# Reading a nanobody interface on a DUF4258 protein

The target is a DUF4258 domain-containing protein from an unclassified Methylobacterium, possibly just one domain of it.

Target sequence: MRITDGTHALDNLADRALERVWIERTVTEPEVAEPDPKHPERIRAYRSVPERDGRILRVVSVPTEGGVHIITAFLDRSRRRPREVAV

The binder is a 122-residue nanobody, numbered sequentially along its chain rather than by an antibody scheme.

Starting design: QVQLVESGGGLVQAGGSLRLSCAASGSDFSILLMGWYRQAPGKQRELVAVITRSGSTKYADSVEGRSTISSDNAKNTVYLQLSSLKPEDTAVYYCNAFLFRRGRRPRLEAYWGQGTQVTVSS

The two are predicted to dock like this:
């Protein structure tokens, strides 16, 4: 699955204390995924980041012909671990 | 393996209507959302409409008021009703699904159909 991003979506990762590998891992192997409530064409993917003490990374994406396009990513201050979801 | 199978395309006169359908088949997946994109020659693939499992929808401005997306969740099937068709609606229409694959390594995946041609003549 190919992962692409917009001009600004992944700018300044170092300043935000984020790593691209965390974002790619979150999109590919999320612990939770759901449609974005405000933009139903987008998927929110969530995964804990062991490198950041288990804080939750949220990545929002849309489908592309060869994979997904990343819209935004950030550490979600309102969550510290994935919610338990029956699957 | 998951497959998306589209149907319903064809040639139609301007002002006419078509109904596209797309069924997802396979095992060990949960669909998060399905939708339709289209691609005219020389252009990028663009959103037409999307629907979530809960029934939330979004439409592109270009088809505002002229399209309706619906789903049969029990059949993993999505439908797109296009009406008041214009020559600029001519494109290949692709079904898309975001889904969560179950198995030894669960994954978020995006799947596409083979596309169905819609041609609107004046």
């Amino acid at each position: 699955m190919r992962i692409t991003d917009g001009t600004h979506a992944l700018d300044n990762l170092a300043d935000r204390a984020l790593e691209r590998v965390w974002i790619e891992r979150t999109v590919t192997e999320p612990e939770v995924a759901e449609p974005d409530p405000k933009h139903p064409e987008r998927i929110r993917a969530y995964r804990s980041v062991p490198e950041r003490d288990g804080r939750i990374l949220r990545v929002v994406s849309v489908p592309t012909e060869g994979g997904v396009h990343i819209i935004t990513a950030f550490l979600d201050r309102s969550r510290r671990r994935p919610r338990e979801v029956a699957v | 393996q998951v497959q998306l199978v589209e149907s319903g395309g064809g040639l139609v006169q301007a002002g006419g209507s078509l109904r596209l359908s797309c069924a997802a088949s396979g095992s060990d997946f949960s669909i998060l959302l399905m939708g339709w994109y289209r691609q005219a020659p020389g252009k990028q693939r663009e959103l037409v409409a999307v629907i979530t499992r809960s029934g939330s929808t979004k439409y592109a401005d270009s088809v505002e008021g002229r399209s309706t997306i619906s789903s049969d969740n029990a059949k993993n099937t999505v439908y797109l009703q296009l009406s008041s068709l214009k020559p600029e609606d001519t494109a290949v229409y692709y079904c898309n699904a975001f889904l969560f694959r179950r198995g030894r390594r669960p994954r978020l995946e995006a799947y596409w159909g083979q596309g169905t041609q819609v041609t609107v003549s004046s």

The site spans a helix end, several strands and their loops. It mixes nonpolar target residues (P30, A33, P40, I43, P63) with acidic ones (E29, E41, E65). Nothing here has been assayed; all structures and effects on binding are model predictions. Each step modifies the best design so far, the incumbent, and is compared with it.

## CDR3 and CDR2 against the nonpolar surface

Step 1 pairs F98L with F100Y in CDR3. Binder F98 rests on target I43, V62, P63 and V68, and F100 on P30. Is binding worse or better?

Result: Far worse, by prediction. The binder no longer has a reliable modelled placement. Reshaping one nonpolar contact while adding a hydroxyl to another may spoil the fit, but neither replacement can be singled out.

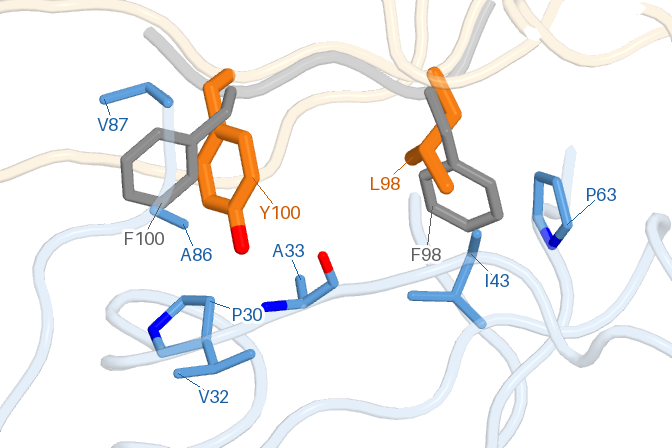
F98L and F100Y near target P30, I43 and P63, with old side chains gray, new ones orange and target residues blue. Only one of the repeated predictions is pictured each time, with dashes for its possible hydrogen bonds; the text goes by what most predictions agree on, which may be fewer bonds.

Step 2 makes T52G and S56R in CDR2. Binder T52 touches target P35 and P40, and S56 touches P40. Keep, cut, or indifferent?

Result: Cut; predicted binding worsens. R56 hydrogen-bonds to the target's P37 backbone, but G52 has no lasting contact and binder Y37 leaves P63. Lost packing may outweigh the new bond.

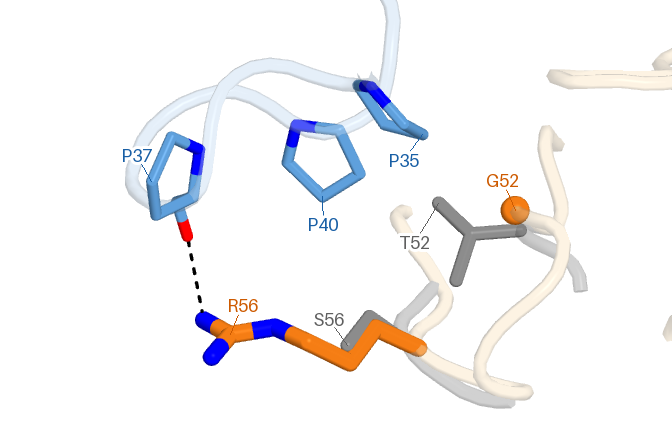
T52G and S56R with target P35, P37 and P40.

Step 3 combines F98M, at the I43–P63 patch, with P106L, whose proline only grazes target E29. Should this pair be prioritized?

Result: Yes; predicted binding rises, and this becomes the incumbent. M98 holds target I43 and P63, while L106 reaches V85. Flexible methionine may settle better than a ring, though either replacement could be responsible.

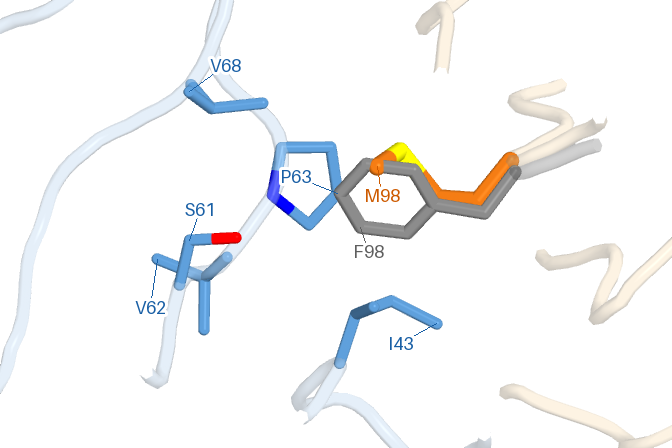
F98M with target I43, S61, V62, P63 and V68.

## CDR3 along the acidic edge

Step 4 tries R105N. Binder R105 forms a salt bridge with target E29 but also lies near the like-charged R47. Which way does affinity shift?

Result: Neither way, by prediction. N105 still touches E29, and binder L33 gains P35. Losing an attraction and a repulsion together may roughly cancel out.

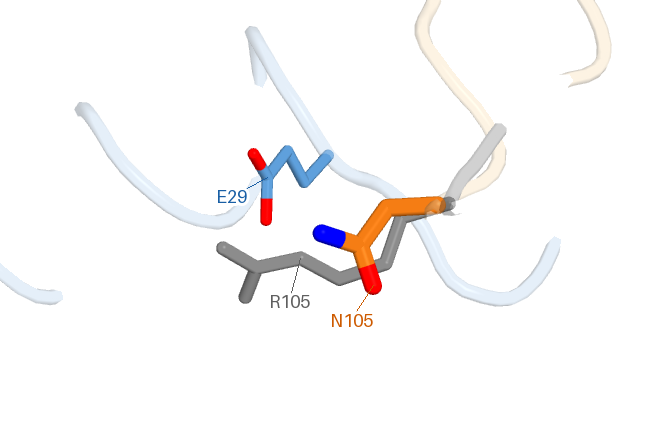
R105N with target E29.

Step 5 tests L106M, where the leucine lies against target V85. Is binding stronger or weaker?

Result: Neither; it is predicted to be about equal. M106 merely brushes target T28, E29 and P30, suggesting that the V85 contact is dispensable.

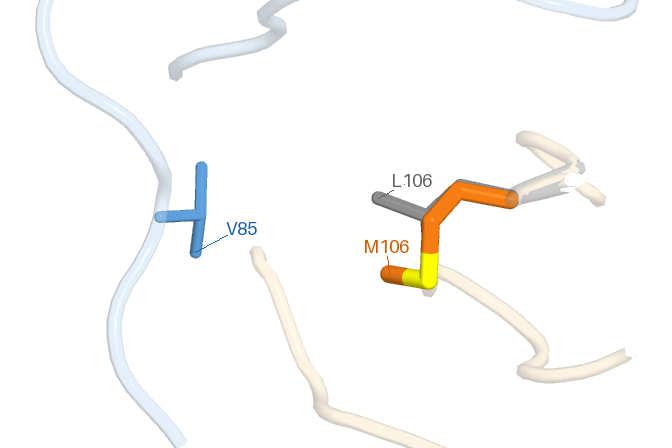
L106M with target V85.

Step 6 introduces L108N. Binder L108 packs against target P30 and shares a backbone hydrogen bond with T28. Is binding worse or better?

Result: Worse, in the model. N108 keeps both contacts and adds a hydrogen bond to the V27 backbone. Burying a polar amide in this nonpolar spot probably costs more than the bond repays.

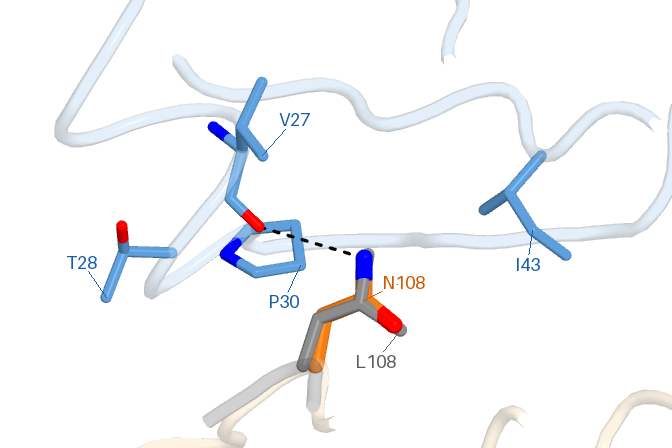
L108N with target V27, T28, P30 and I43.

## The CDR3 base and CDR2

Step 7 makes A110K near the end of CDR3, where alanine lightly touches target M1, P63 and G67. Keep, cut, or indifferent?

Result: Cut; predicted binding worsens sharply. K110 presses on P63 and G67, while binder W112 loses P63 and gains a hydrogen bond to the E65 backbone. A long, charged chain seems to crowd this corner.

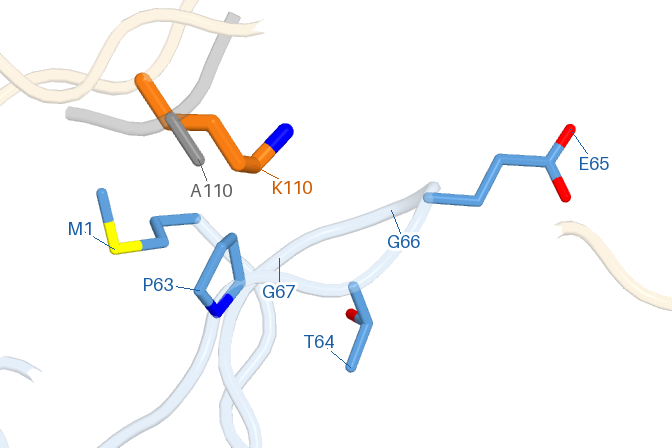
A110K with target M1, P63, E65 and G67.

Step 8 tries R53K at a CDR2 position with no persistent target contact. Should it be prioritized?

Result: No particular reason; predicted binding is unchanged. K53 also makes no lasting contact and keeps the charge, so the target probably notices little.

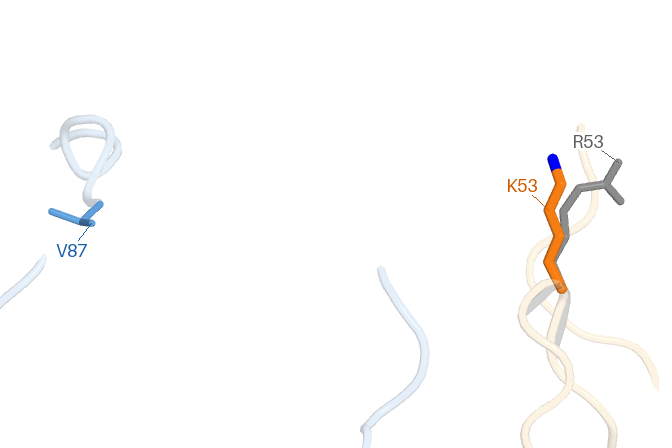
R53K with target V87.

Step 9 offers A110P, replacing the same alanine beside target M1, P63 and G67. Which way does affinity shift?

Result: Upward, by prediction, giving a new incumbent. P110 nestles against M1, G67 and V68, although binder K58 loses its salt bridge to E41. The compact ring plausibly fills the space and stiffens the loop.

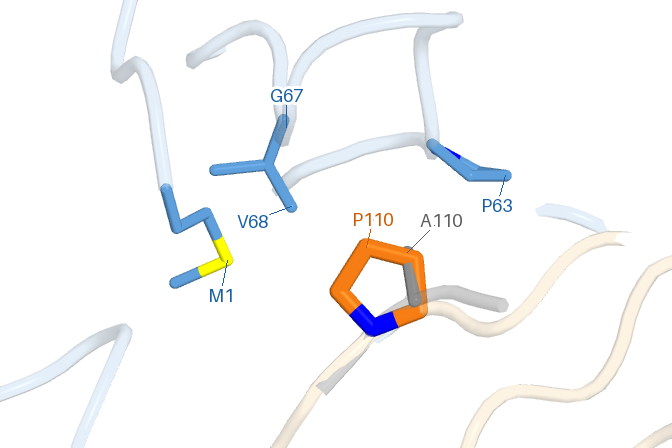
A110P with target M1, P63, G67 and V68.

Step 10 joins L106Q to P110Y. Binder L106 now skims target T28 and E29, while P110 sits on M1, G67 and V68. Stronger or weaker?

Result: Weaker, in the model. Q106 remains peripheral, and Y110 trades G67 for P63. Binder L33 and K58 gain interactions with E41, and L108 with I43, yet these do not compensate. Tyrosine's bulk is a suspect, but this step cannot separate the two replacements.

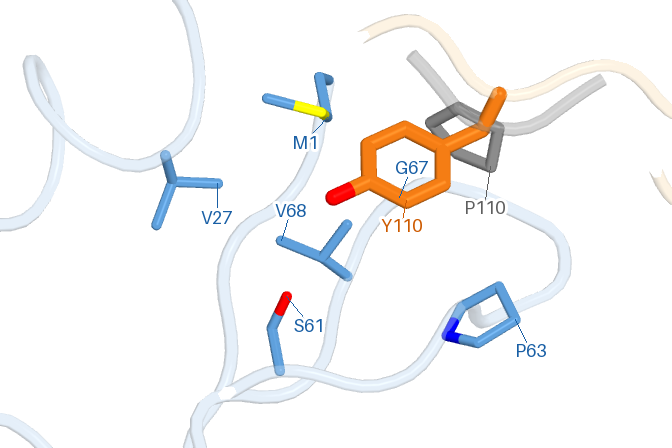
P110Y with target M1, P63, G67 and V68.

Step 11 makes T52S, where the threonine touches target P35. Is binding worse or better?

Result: Neither; predicted binding holds steady. S52 keeps P35, binder L33 picks up P40 and E41, and V50 picks up P40. Threonine's methyl group appears unnecessary.

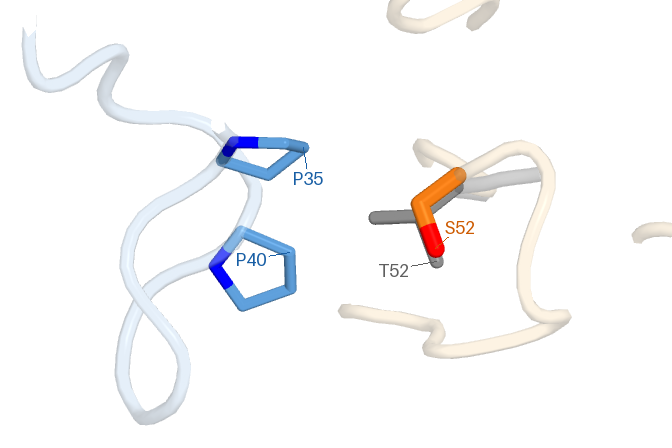
T52S with target P35 and P40.

Step 12 tests T57Y, at a CDR2 threonine that scarcely reaches target P40. Keep, cut, or indifferent?

Result: Indifferent; predicted binding is flat. Y57 is just as marginal, so its ring probably finds nothing to cover. Nearby, binder V50 gains P40, S56 loses it, and K58 regains its E41 salt bridge.

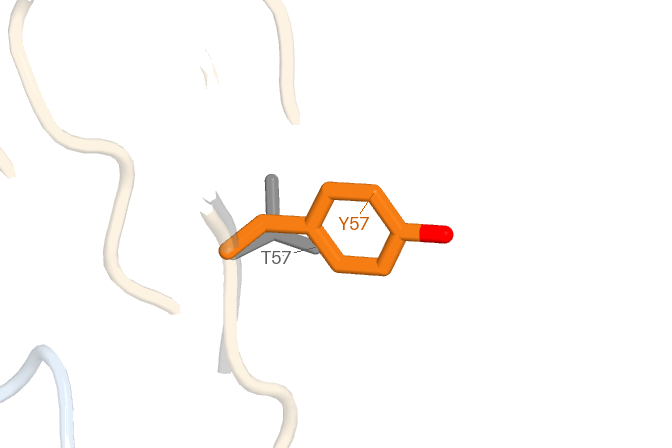
T57Y, with no target residue near enough to draw.

## Side-chain shape in CDR3 and CDR2

Step 13 tries L108I, replacing the leucine that touches target P30 and pairs with the T28 backbone. Should it be prioritized?

Result: No; predicted binding falls. I108 contacts P30 and A33 but loses the backbone bond, and binder F100 slips off P30, even as the K58–E41 bridge returns. Branching close to the backbone may disturb the loop's fit.

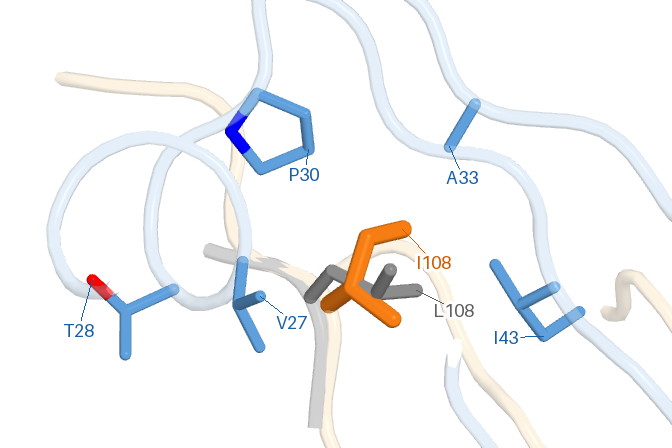
L108I with target T28, P30, A33 and I43.

Step 14 makes T57W, again at the threonine on the fringe of target P40. Which way does affinity shift?

Result: Neither way, as computed. W57 hardly meets P40, and binder K58 exchanges its P40 contact for the E41 bridge. Position 57 seems too peripheral for size to matter.

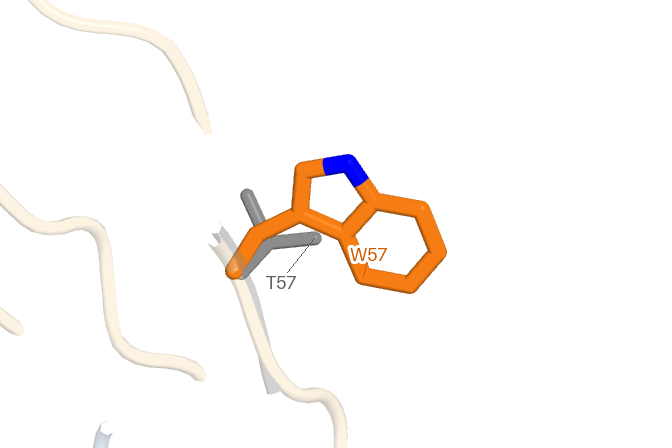
T57W, with no target residue close enough to show.

Step 15 introduces F100L, where the binder's ring lies on target P30 and A33. Stronger or weaker?

Result: Stronger, by prediction, and this becomes the incumbent. L100 keeps only A33, but binder L108 gains I43 and L33 gains E41. The smaller side chain may let its neighbors sit closer.

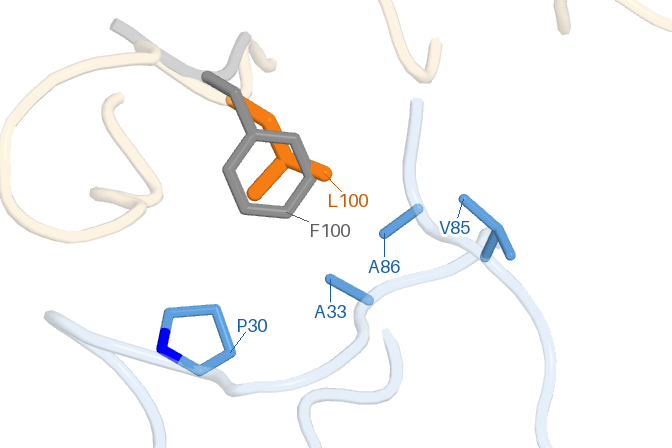
F100L with target P30, A33, V85 and A86.

Step 16 tests L106Q alone, where leucine brushes target T28 through E31. Is binding worse or better?

Result: Neither; no change is predicted. Q106 hydrogen-bonds to the backbone of P30 and E31, perhaps merely displacing water. This points toward P110Y as the problem in step 10, although the incumbent has since changed.

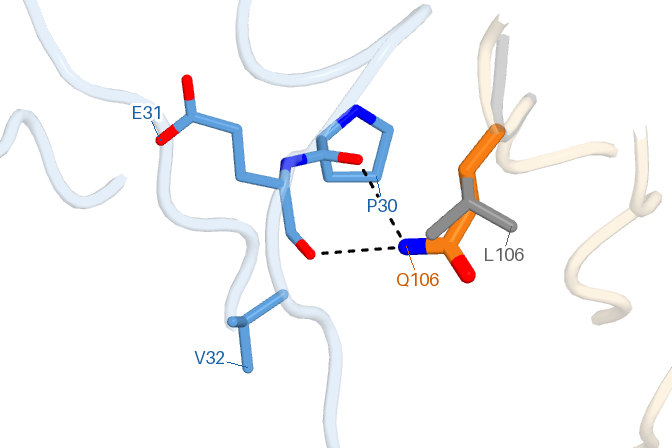
L106Q with target P30, E31 and V32.

## What this target wants

The best design comes from step 15 and carries F98M, F100L, P106L and A110P. It is predicted to bind far better than the start, with a confidently modelled interface.

Final design: QVQLVESGGGLVQAGGSLRLSCAASGSDFSILLMGWYRQAPGKQRELVAVITRSGSTKYADSVEGRSTISSDNAKNTVYLQLSSLKPEDTAVYYCNAMLLRRGRRLRLEPYWGQGTQVTVSS

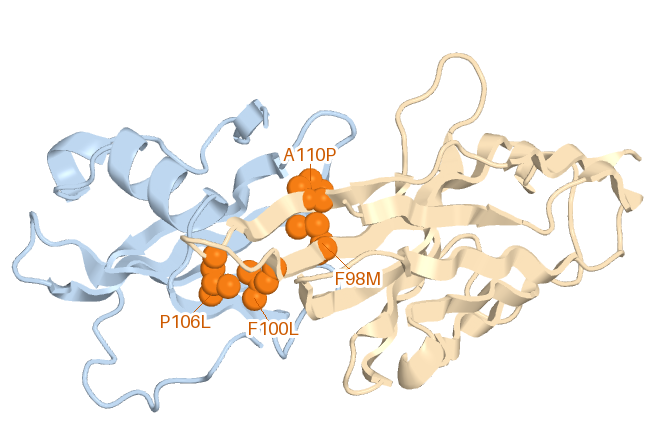
The final complex, with the target pale blue, the binder pale orange and changed side chains as orange spheres.

The predictions favor well-fitted nonpolar side chains in CDR3. Leucine at 108 covers target V27, P30 and I43 while pairing with the T28 backbone. Leucine at 100 meets A33, and compact proline at 110 meets M1, G67 and V68. Methionine at 98 spans I43 and P63, though its benefit is never isolated.

Around these, binder L32 and L33 touch I43, Y37, N96 and W112 surround P63, and R45 forms a salt bridge with E65; none of them is varied. A small threonine or serine suits position 52 against target P35. Binder positions 53, 57, 105 and 106 tolerate the single replacements tried.

The predictions argue against asparagine or isoleucine at 108, lysine and probably tyrosine at 110, and the pairs F98L with F100Y and T52G with S56R. Added hydrogen bonds and salt bridges do not reliably help here; the modelled gains seem to come from nonpolar shape.